# Fitting a nanobody to a charged and nonpolar surface

A site that mixes charged and nonpolar groups poses a chemical problem: covering hydrocarbon is generally favorable, but stripping water from a charge is costly unless a polar partner replaces it. Such a site, built from a helix and neighboring strands and loops, was presented by a Bet v I/Major latex protein domain-containing protein from Malvaceae.

Target sequence: MAQLAKLEFQSEIRASADKVYDIFRRKMYLMPTICPQVVKDVKLVKGDWETPGSVRVWKYVAGNSESVRETVEAVDDRNKTVTFDALDGDVAKYYKTFKASVCVTANGQKSLAKWTLIYEKMNPNIPDPDRYLEIASVFNKSVEAYLLK

Starting nanobody: QVQLQQSGGGLVQAGGSLRLSCAASGRTSRVFAFGWFRQAPGKEREFVGGILFYFGITTYADSVRGRFTISRDDAKATVYLQMNSLKPEDTAVYYCATDPGGNVDFGEEHMTIWGQGTQVTVSS

Predicted structure:
């Protein structure tokens, strides 16, 4: 059985863990508003914004316009963790498996948002998905700016 | 540790062009934002423009917008500043800067790693 690789990134967000988690857990339709330079559209195509198994199509910029179709694979509200699984799209051209999980923990009146990318490359020449960790850093910063308004 | 090596400066006539390079080496994991800054003699260092390395998203100071273009070469871990329609007031030492902690803000206060600087002189 092939072993999946992981990359992690975390940063502080000057907002409560509940508010931050609510964005990632329930309100990803806001991302074109929160992060318009990167996210151009997020469209729900199956289910709803709160139920695991829902499917969303993202249109975003990573040098060029890209698209990904993803599902909410798992939700753990107790630990403020949600896991997204890429079903197809531009990401699937390079990775047989690609999942992103975000875990939000309280740090006083602030929070830490930790993103974990879980992936398997199509072949050894595929680079690590650092550019998707760049997205994660931009998401944390943009959510902070949105919530501080 | 991340190190930045700059090249490409020099003397050019007003209206001319130059291309500066900034090559990153060492542990480049979580090196996302690159900024270009400049400092003229007797003046404070000022922001010129920046790029998010993997996305290629750029931003520019108003004074250079439309004349300067930032790009990158992913394979070489290198960022470029293409300077066109140069004016004498563009004369300065140009610096590239980054932060290995995953920062995506172009503010000078977030930049912990700096290139050595490259002189650009624009004559009338």
């Amino acid at each position: 059985m092939a072993q999946l690789a992981k990359l992690e990134f975390q940063s502080e967000i000057r907002a409560s863990a509940d508010k931050v988690y609510d964005i990632f857990r329930r309100k990803m339709y806001l991302m074109p508003t929160i992060c318009p330079q990167v996210v151009k559209d997020v469209k729900l195509v199956k289910g709803d914004w709160e139920t695991p198994g829902s499917v969303r199509v993202w249109k975003y910029v990573a040098g060029n316009s890209e698209s990904v179709r993803e599902t909410v694979e798992a939700v753990d509200d107790r630990n403020k963790t949600v896991t997204f699984d890429a079903l197809d799209g531009d990401v699937a051209k390079y990775y047989k498996t690609f999942k992103a999980s975000v875990c939000v923990t309280a740090n006083g009146q602030k929070s830490l948002a930790k993103w974990t990318l879980i992936y398997e490359k199509m072949n050894p020449n595929i680079p690590d998905p650092d550019r998707y960790l760049e997205i994660a850093s931009v998401f944390n910063k943009s959510v902070e700016a949105y919530l501080l308004k | 540790q991340v190190q930045l090596q700059q090249s490409g400066g020099g003397l050019v006539q007003a209206g001319g062009s130059l291309r500066l390079s900034c090559a990153a080496s060492g542990r480049t994991s979580r090196v996302f934002a690159f900024g270009w800054f400049r400092q003229a003699p007797g003046k404070e260092r000022e922001f010129v423009g920046g790029i998010l390395f993997y996305f290629g998203i750029t931003t520019y100071a108003d004074s250079v917008r439309g004349r300067f273009t930032i790009s990158r070469d992913d394979a070489k871990a290198t960022v470029y500043l293409q300077m066109n329609s140069l004016k004498p007031e563009d004369t300065a030492v140009y610096y590239c800067a980054t932060d290995p902690g995953g920062n995506v803000d172009f503010g000078e206060e977030h930049m912990t790693i700096w290139g050595q600087g490259t002189q650009v002189t624009v004559s009338s």

Residues were numbered sequentially along each chain, not by an antibody scheme. All structures and effects on binding were computed rather than measured.

In the starting model, the binder's CDR2 residues F53, Y54 and F55 made backbone hydrogen bonds to target E134. In CDR1, F32 lay against the target helix and R30 bonded to the backbone of target E8. CDR3 met the helix farther along through G102, V104 and D105. This nanobody was the first running best.

## Design 1: Y54A and D105Y

Together, Y54A and D105Y were expected to reduce affinity greatly. Binder Y54 had covered target D130, R131 and E134, while D105 had formed a salt bridge with target K141. The variant could not be placed reliably. Losing either the ring or the charge might have been responsible.

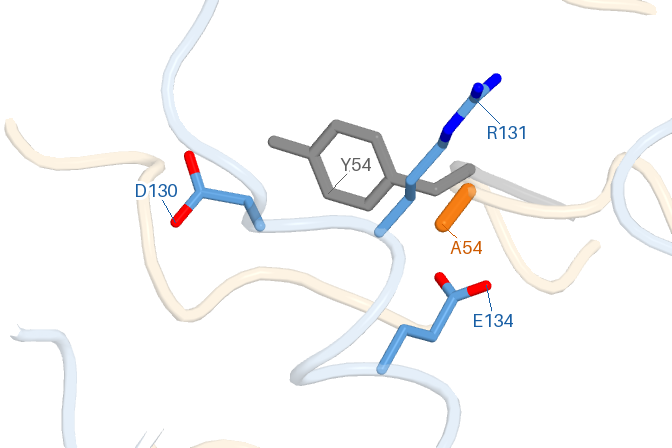
Y54A, laid onto the earlier pose beside target D130, R131 and E134, with the old side chain gray, the new one orange and target residues blue. The close-ups each come from a single predicted structure, whose polar contacts are dashed; the description keeps to bonds found in a majority of the models.

## Design 2: F32R and F53Y

The pair F32R and F53Y was expected to reduce affinity. Binder F32 had rested on target L133, E134 and S137, whereas arginine only grazed E134. Y53 kept the backbone bond to E134, but the pose shifted. Despite new contacts elsewhere, binder R30 lost its bond to target E8, and binder F55 left target V38 and V61. Neither mutation could be blamed alone.

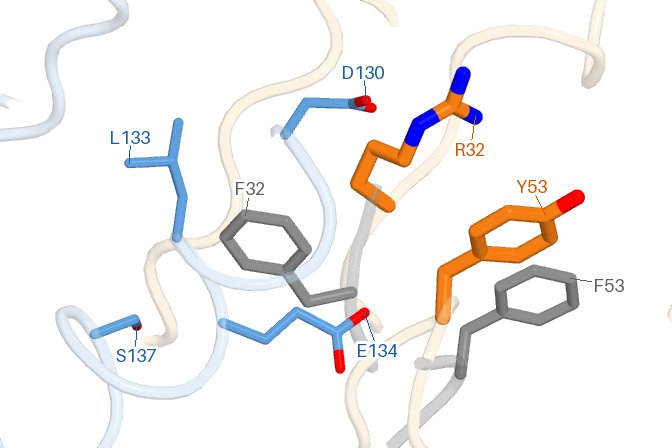
F32R and F53Y with target D130, L133, E134 and S137.

## Design 3: F32L and L52F

A large reduction in affinity was predicted for F32L with L52F. One mutation removed the aromatic ring lying on the target helix, and the other enlarged a residue that had only brushed target E134 and V138. No dependable pose emerged, so the cause remained open.

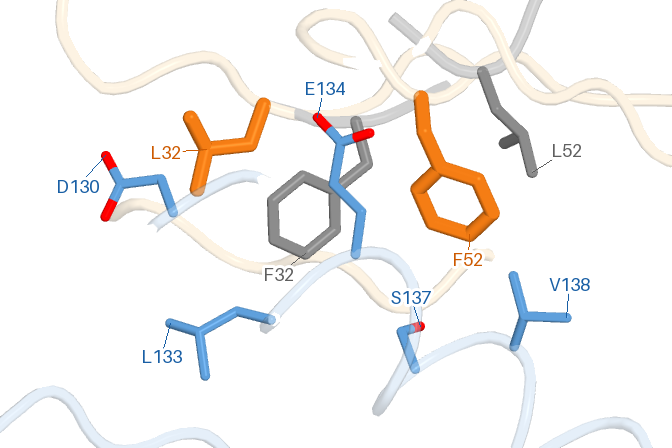
F32L and L52F near target L133, E134, S137 and V138.

## Design 4: V104F and D105E

Combining V104F with D105E was expected to reduce affinity sharply. Binder V104 had fitted against target S137, V138 and K141; in a shifted pose, phenylalanine instead met F9, L133, E134 and S137. Binder F32 lost its contacts with L133 and E134, suggesting that the new ring had displaced it. E105 retained a negative charge but not the salt bridge, only skimming target S11 and K141.

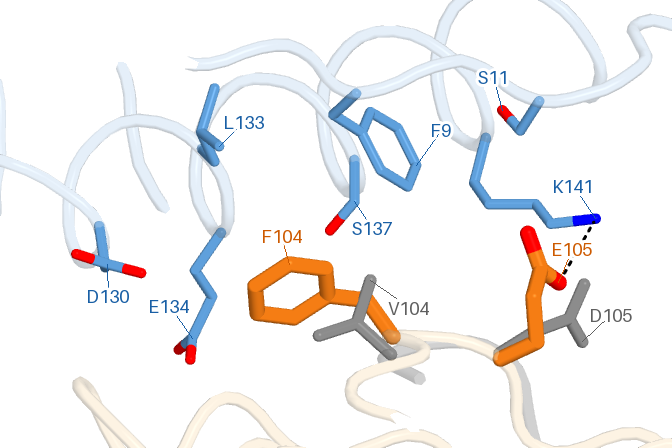
V104F and D105E, with the old binder laid onto the new pose, near target F9, S11, L133, E134, S137 and K141.

## Design 5: Y54K and V104D

With Y54K and V104D, expected affinity was greatly reduced. Both mutations put charges where binder side chains had packed against the target helix, plausibly raising the cost of shedding water. The pose was too uncertain to check this, and the starting nanobody remained the running best.

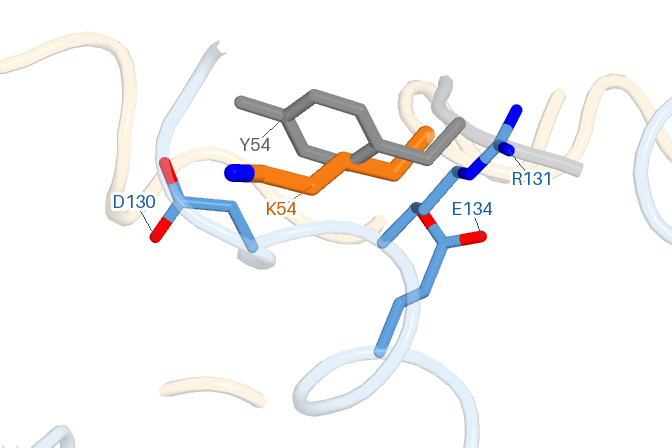
Y54K, laid onto the earlier pose, with target D130, R131 and E134.

## Design 6: R30W

R30W was expected to enhance affinity. Tryptophan preserved the hydrogen bond to the backbone of target E8 and added packing against E8 and F9. Binder F32 also reached F9, although binder I57 and D105 stopped packing against target Q37 and K141, respectively. The broad indole probably helped by covering nonpolar surface on the strand. R30W was carried forward in the new running best.

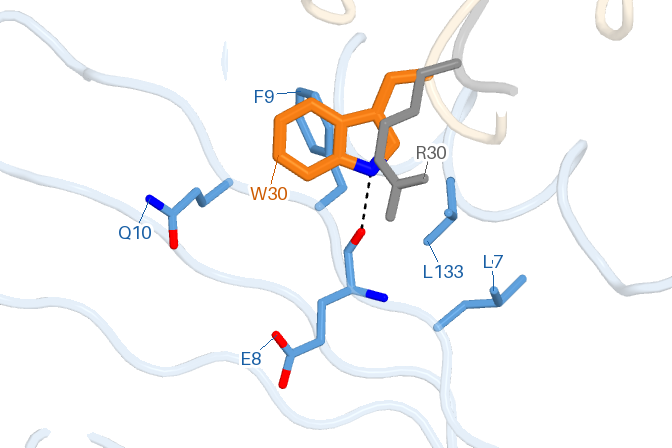
R30W beside target L7, E8, F9, Q10 and L133.

## Design 7: Y54H

Y54H was expected to reduce affinity relative to the new running best. Histidine kept tyrosine's packing against target D130, R131 and E134 and its backbone bond to E134, while binder I57 regained target Q37. The contacts did not explain the loss, though a smaller, more polar ring may have covered the same residues less well.

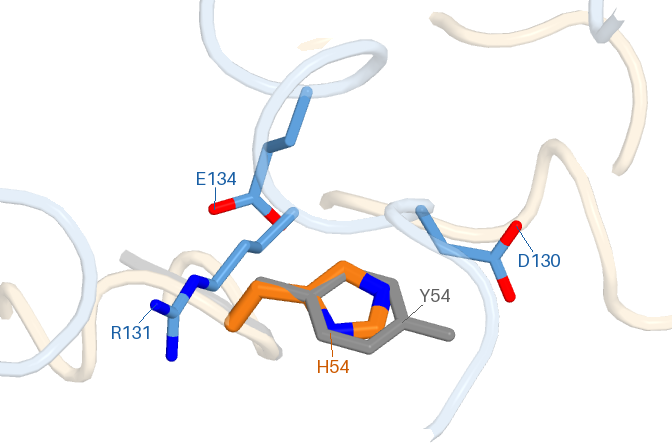
Y54H with target D130, R131 and E134.

## Design 8: G102I

For G102I, the prediction was a steep reduction in affinity. Binder G102 had made a backbone hydrogen bond to target S137, and the variant had no trustworthy pose. Glycine permits close approach and unusual backbone angles, either of which a branched side chain could have prevented.

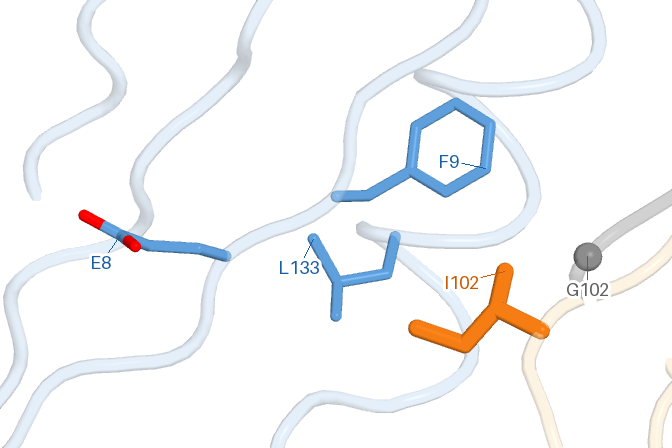
G102I with target E8, F9 and L133.

## Design 9: D105W

D105W was expected to reduce affinity substantially. Tryptophan lay against target K141, but the salt bridge made by aspartate was gone. Contact with the lysine was apparently a poor substitute for pairing with its charge.

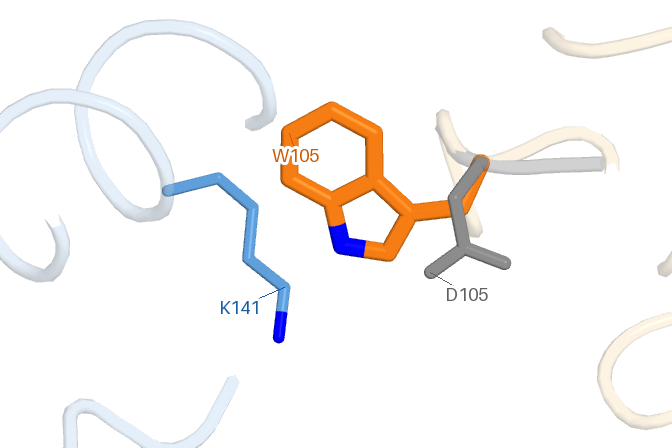
D105W beside target K141.

## Design 10: W30L and F55L

Together, W30L and F55L were expected to enhance affinity greatly. Binder L30 gave up tryptophan's contacts with target E8 and settled against nonpolar F9 and L133. Where binder F55 had rested on target V38 and V61, leucine met A62, E134 and I135, keeping the backbone bond to E134 and adding one to the backbone of G63. F55 had made these same contacts in the starting model.

Binder I57 and D105 recovered their packing on target Q37 and K141, while binder F32 left target F9. The smaller leucines may have let the loops seat better, but their contributions were not separated. Both were carried forward in the running best.

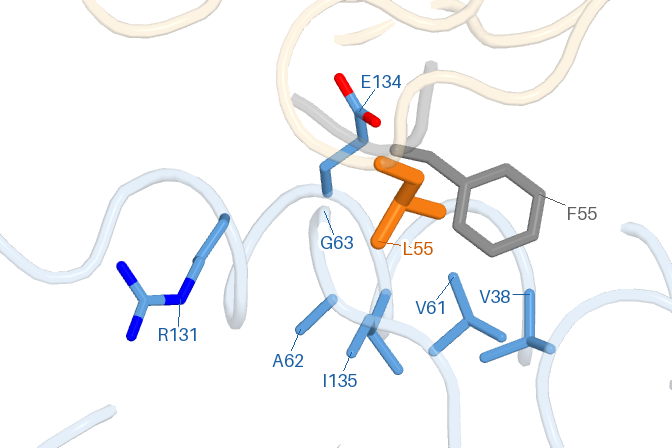
F55L among target V38, V61, A62, G63, E134 and I135.

## Design 11: F32G

Reduced affinity was expected from F32G. Removing the ring ended its packing against target L133, E134 and S137. Glycine made a backbone hydrogen bond to E134, and binder V31 came against the same residue, perhaps offsetting part of the loss.

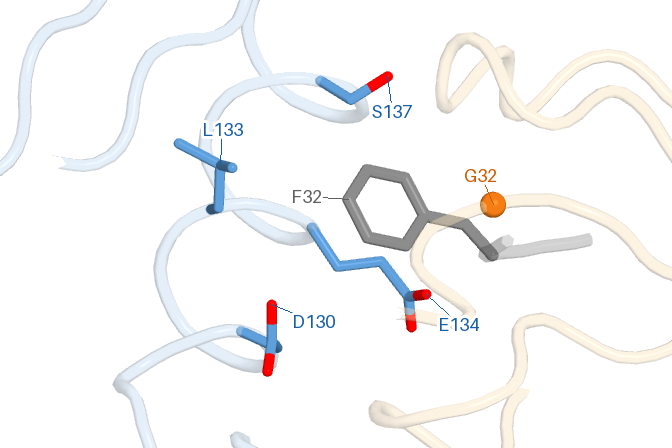
F32G with target D130, L133, E134 and S137.

## Design 12: F32R

On its own, F32R was expected to reduce affinity severely. Arginine touched target E134 without forming a salt bridge, and the contacts with L133 and S137 disappeared. A nearby acid was evidently not enough to accommodate a bulky cation, which fared worse here than glycine had.

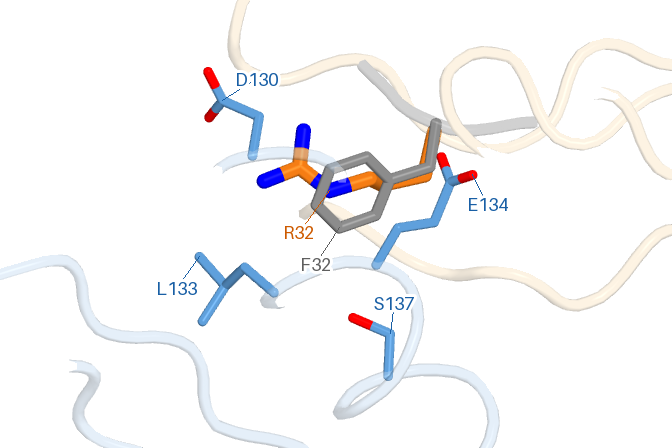
F32R beside target D130, L133, E134 and S137.

## Design 13: Y54I

Y54I brought a large expected reduction in affinity. Isoleucine retained the contacts with target R131 and E134 but lost D130 and the backbone bond to target G63 that tyrosine made in the running best. Backbone bonds from binder F53 to E134 and from binder L55 to G63 also vanished. The flat tyrosine ring thus appeared to support the whole loop's arrangement.

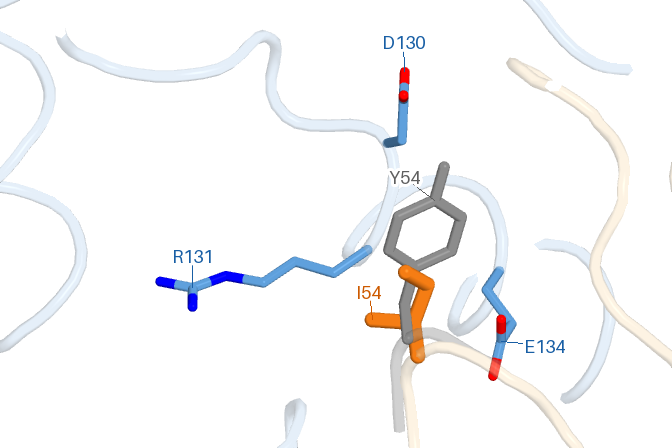
Y54I with target D130, R131 and E134.

## Design 14: L52A

L52A was expected to reduce affinity. Leucine had made only glancing contact with target E134 and V138, and alanine still grazed E134. However, binder V104 lost its packing against target S137 and K141, suggesting that L52 worked indirectly by bracing CDR3.

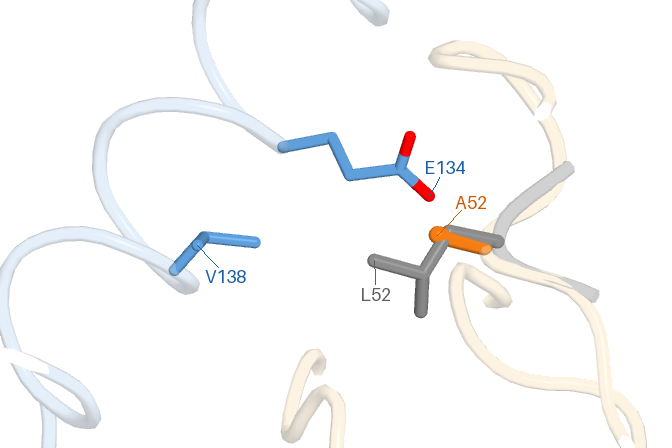
L52A near target E134 and V138.

## Design 15: S29N

S29N was expected to leave affinity essentially unchanged. Serine had no lasting contact with the target, and asparagine scarcely reached target D130, consistent with a position on the rim of the interface. The mutation was not carried forward.

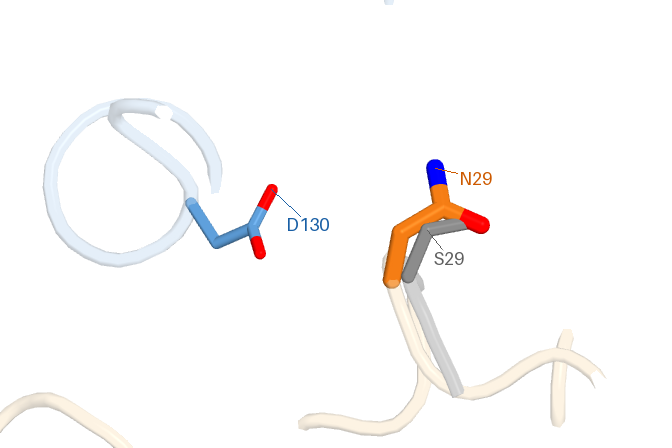
S29N near target D130.

## Design 16: L55Y

Affinity was expected to be much reduced by L55Y. Tyrosine lay against target Q37, V38 and V61 and bonded to the backbone of Q37. Its own backbone still bonded to E134, but leucine's packing on A62, E134 and I135 and its bond to G63 were lost. The longer, hydroxyl-bearing side chain seemed to favor a different, less useful seat.

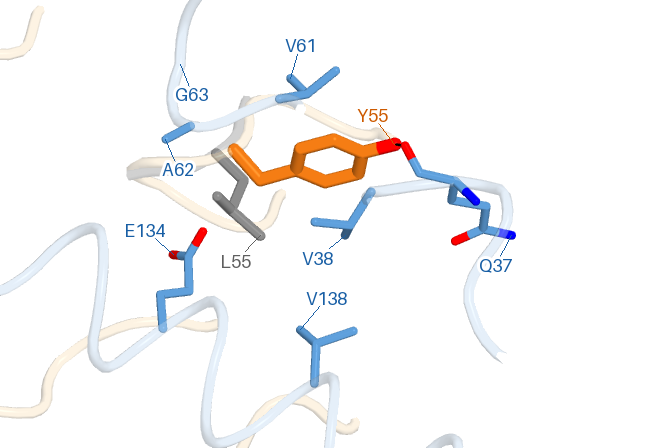
L55Y among target Q37, V38, V61, A62, G63 and E134.

## Design 17: L55Y and V104I

Pairing L55Y with V104I was also expected to reduce affinity greatly. Tyrosine repeated its exchange of contacts, while isoleucine kept valine's target partners S137, V138 and K141. Binder Y54 gained a hydrogen bond to target D130, and binder D105 lost its packing on K141. Since L55Y alone had caused a large loss, it probably sufficed here; V104I offered no rescue, and its own effect remained unknown.

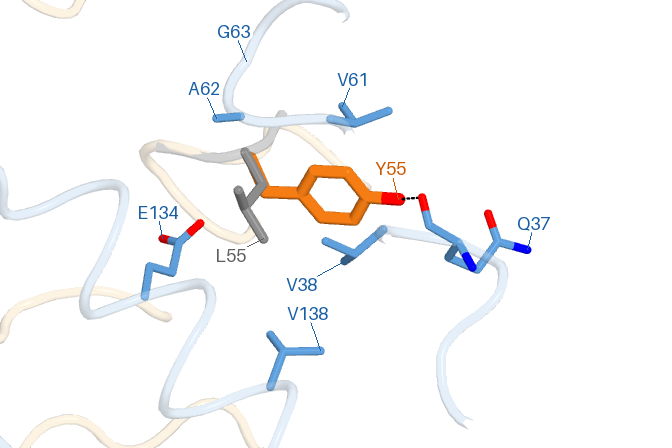
L55Y in the double mutant, with target Q37, V38, V61, A62, G63 and E134.

## The final design: R30L and F55L

Design 10 was the overall best. It differed from the start by R30L and F55L, which together were expected to enhance affinity greatly, and its interface was modelled with confidence.

Final sequence: QVQLQQSGGGLVQAGGSLRLSCAASGRTSLVFAFGWFRQAPGKEREFVGGILFYLGITTYADSVRGRFTISRDDAKATVYLQMNSLKPEDTAVYYCATDPGGNVDFGEEHMTIWGQGTQVTVSS

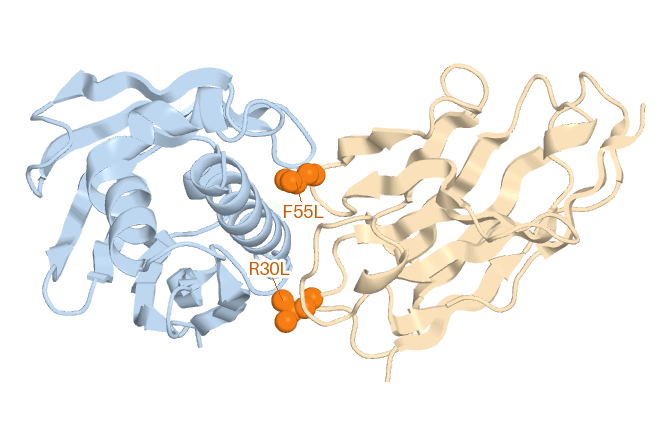
The final complex, with the target pale blue, the binder pale orange and the side chains changed by R30L and F55L as orange spheres.

## What this target wanted from a binder

The predictions favored a polar center flanked by well-fitted packing. Target E134 was held by the backbone of binder residues 53 to 55, with 54 and 55 also bonding to target G63. Tyrosine at binder position 54 and phenylalanine at 32 covered the helix, and every design replacing either fared worse. Position 30 benefited from a hydrophobic side chain reaching target F9, and the best combination paired leucine there with leucine at 55.

Farther along the helix, the predictions favored keeping binder G102 beside target S137, a compact nonpolar residue such as valine at 104, and aspartate at 105 to pair with target K141. Binder L52 was worth retaining despite its slight direct contact. The changes to avoid were charges at packing positions 32, 54 and 104 (the last two tested only together), bulk at 102, tyrosine at 55, and an aromatic ring in place of the salt bridge.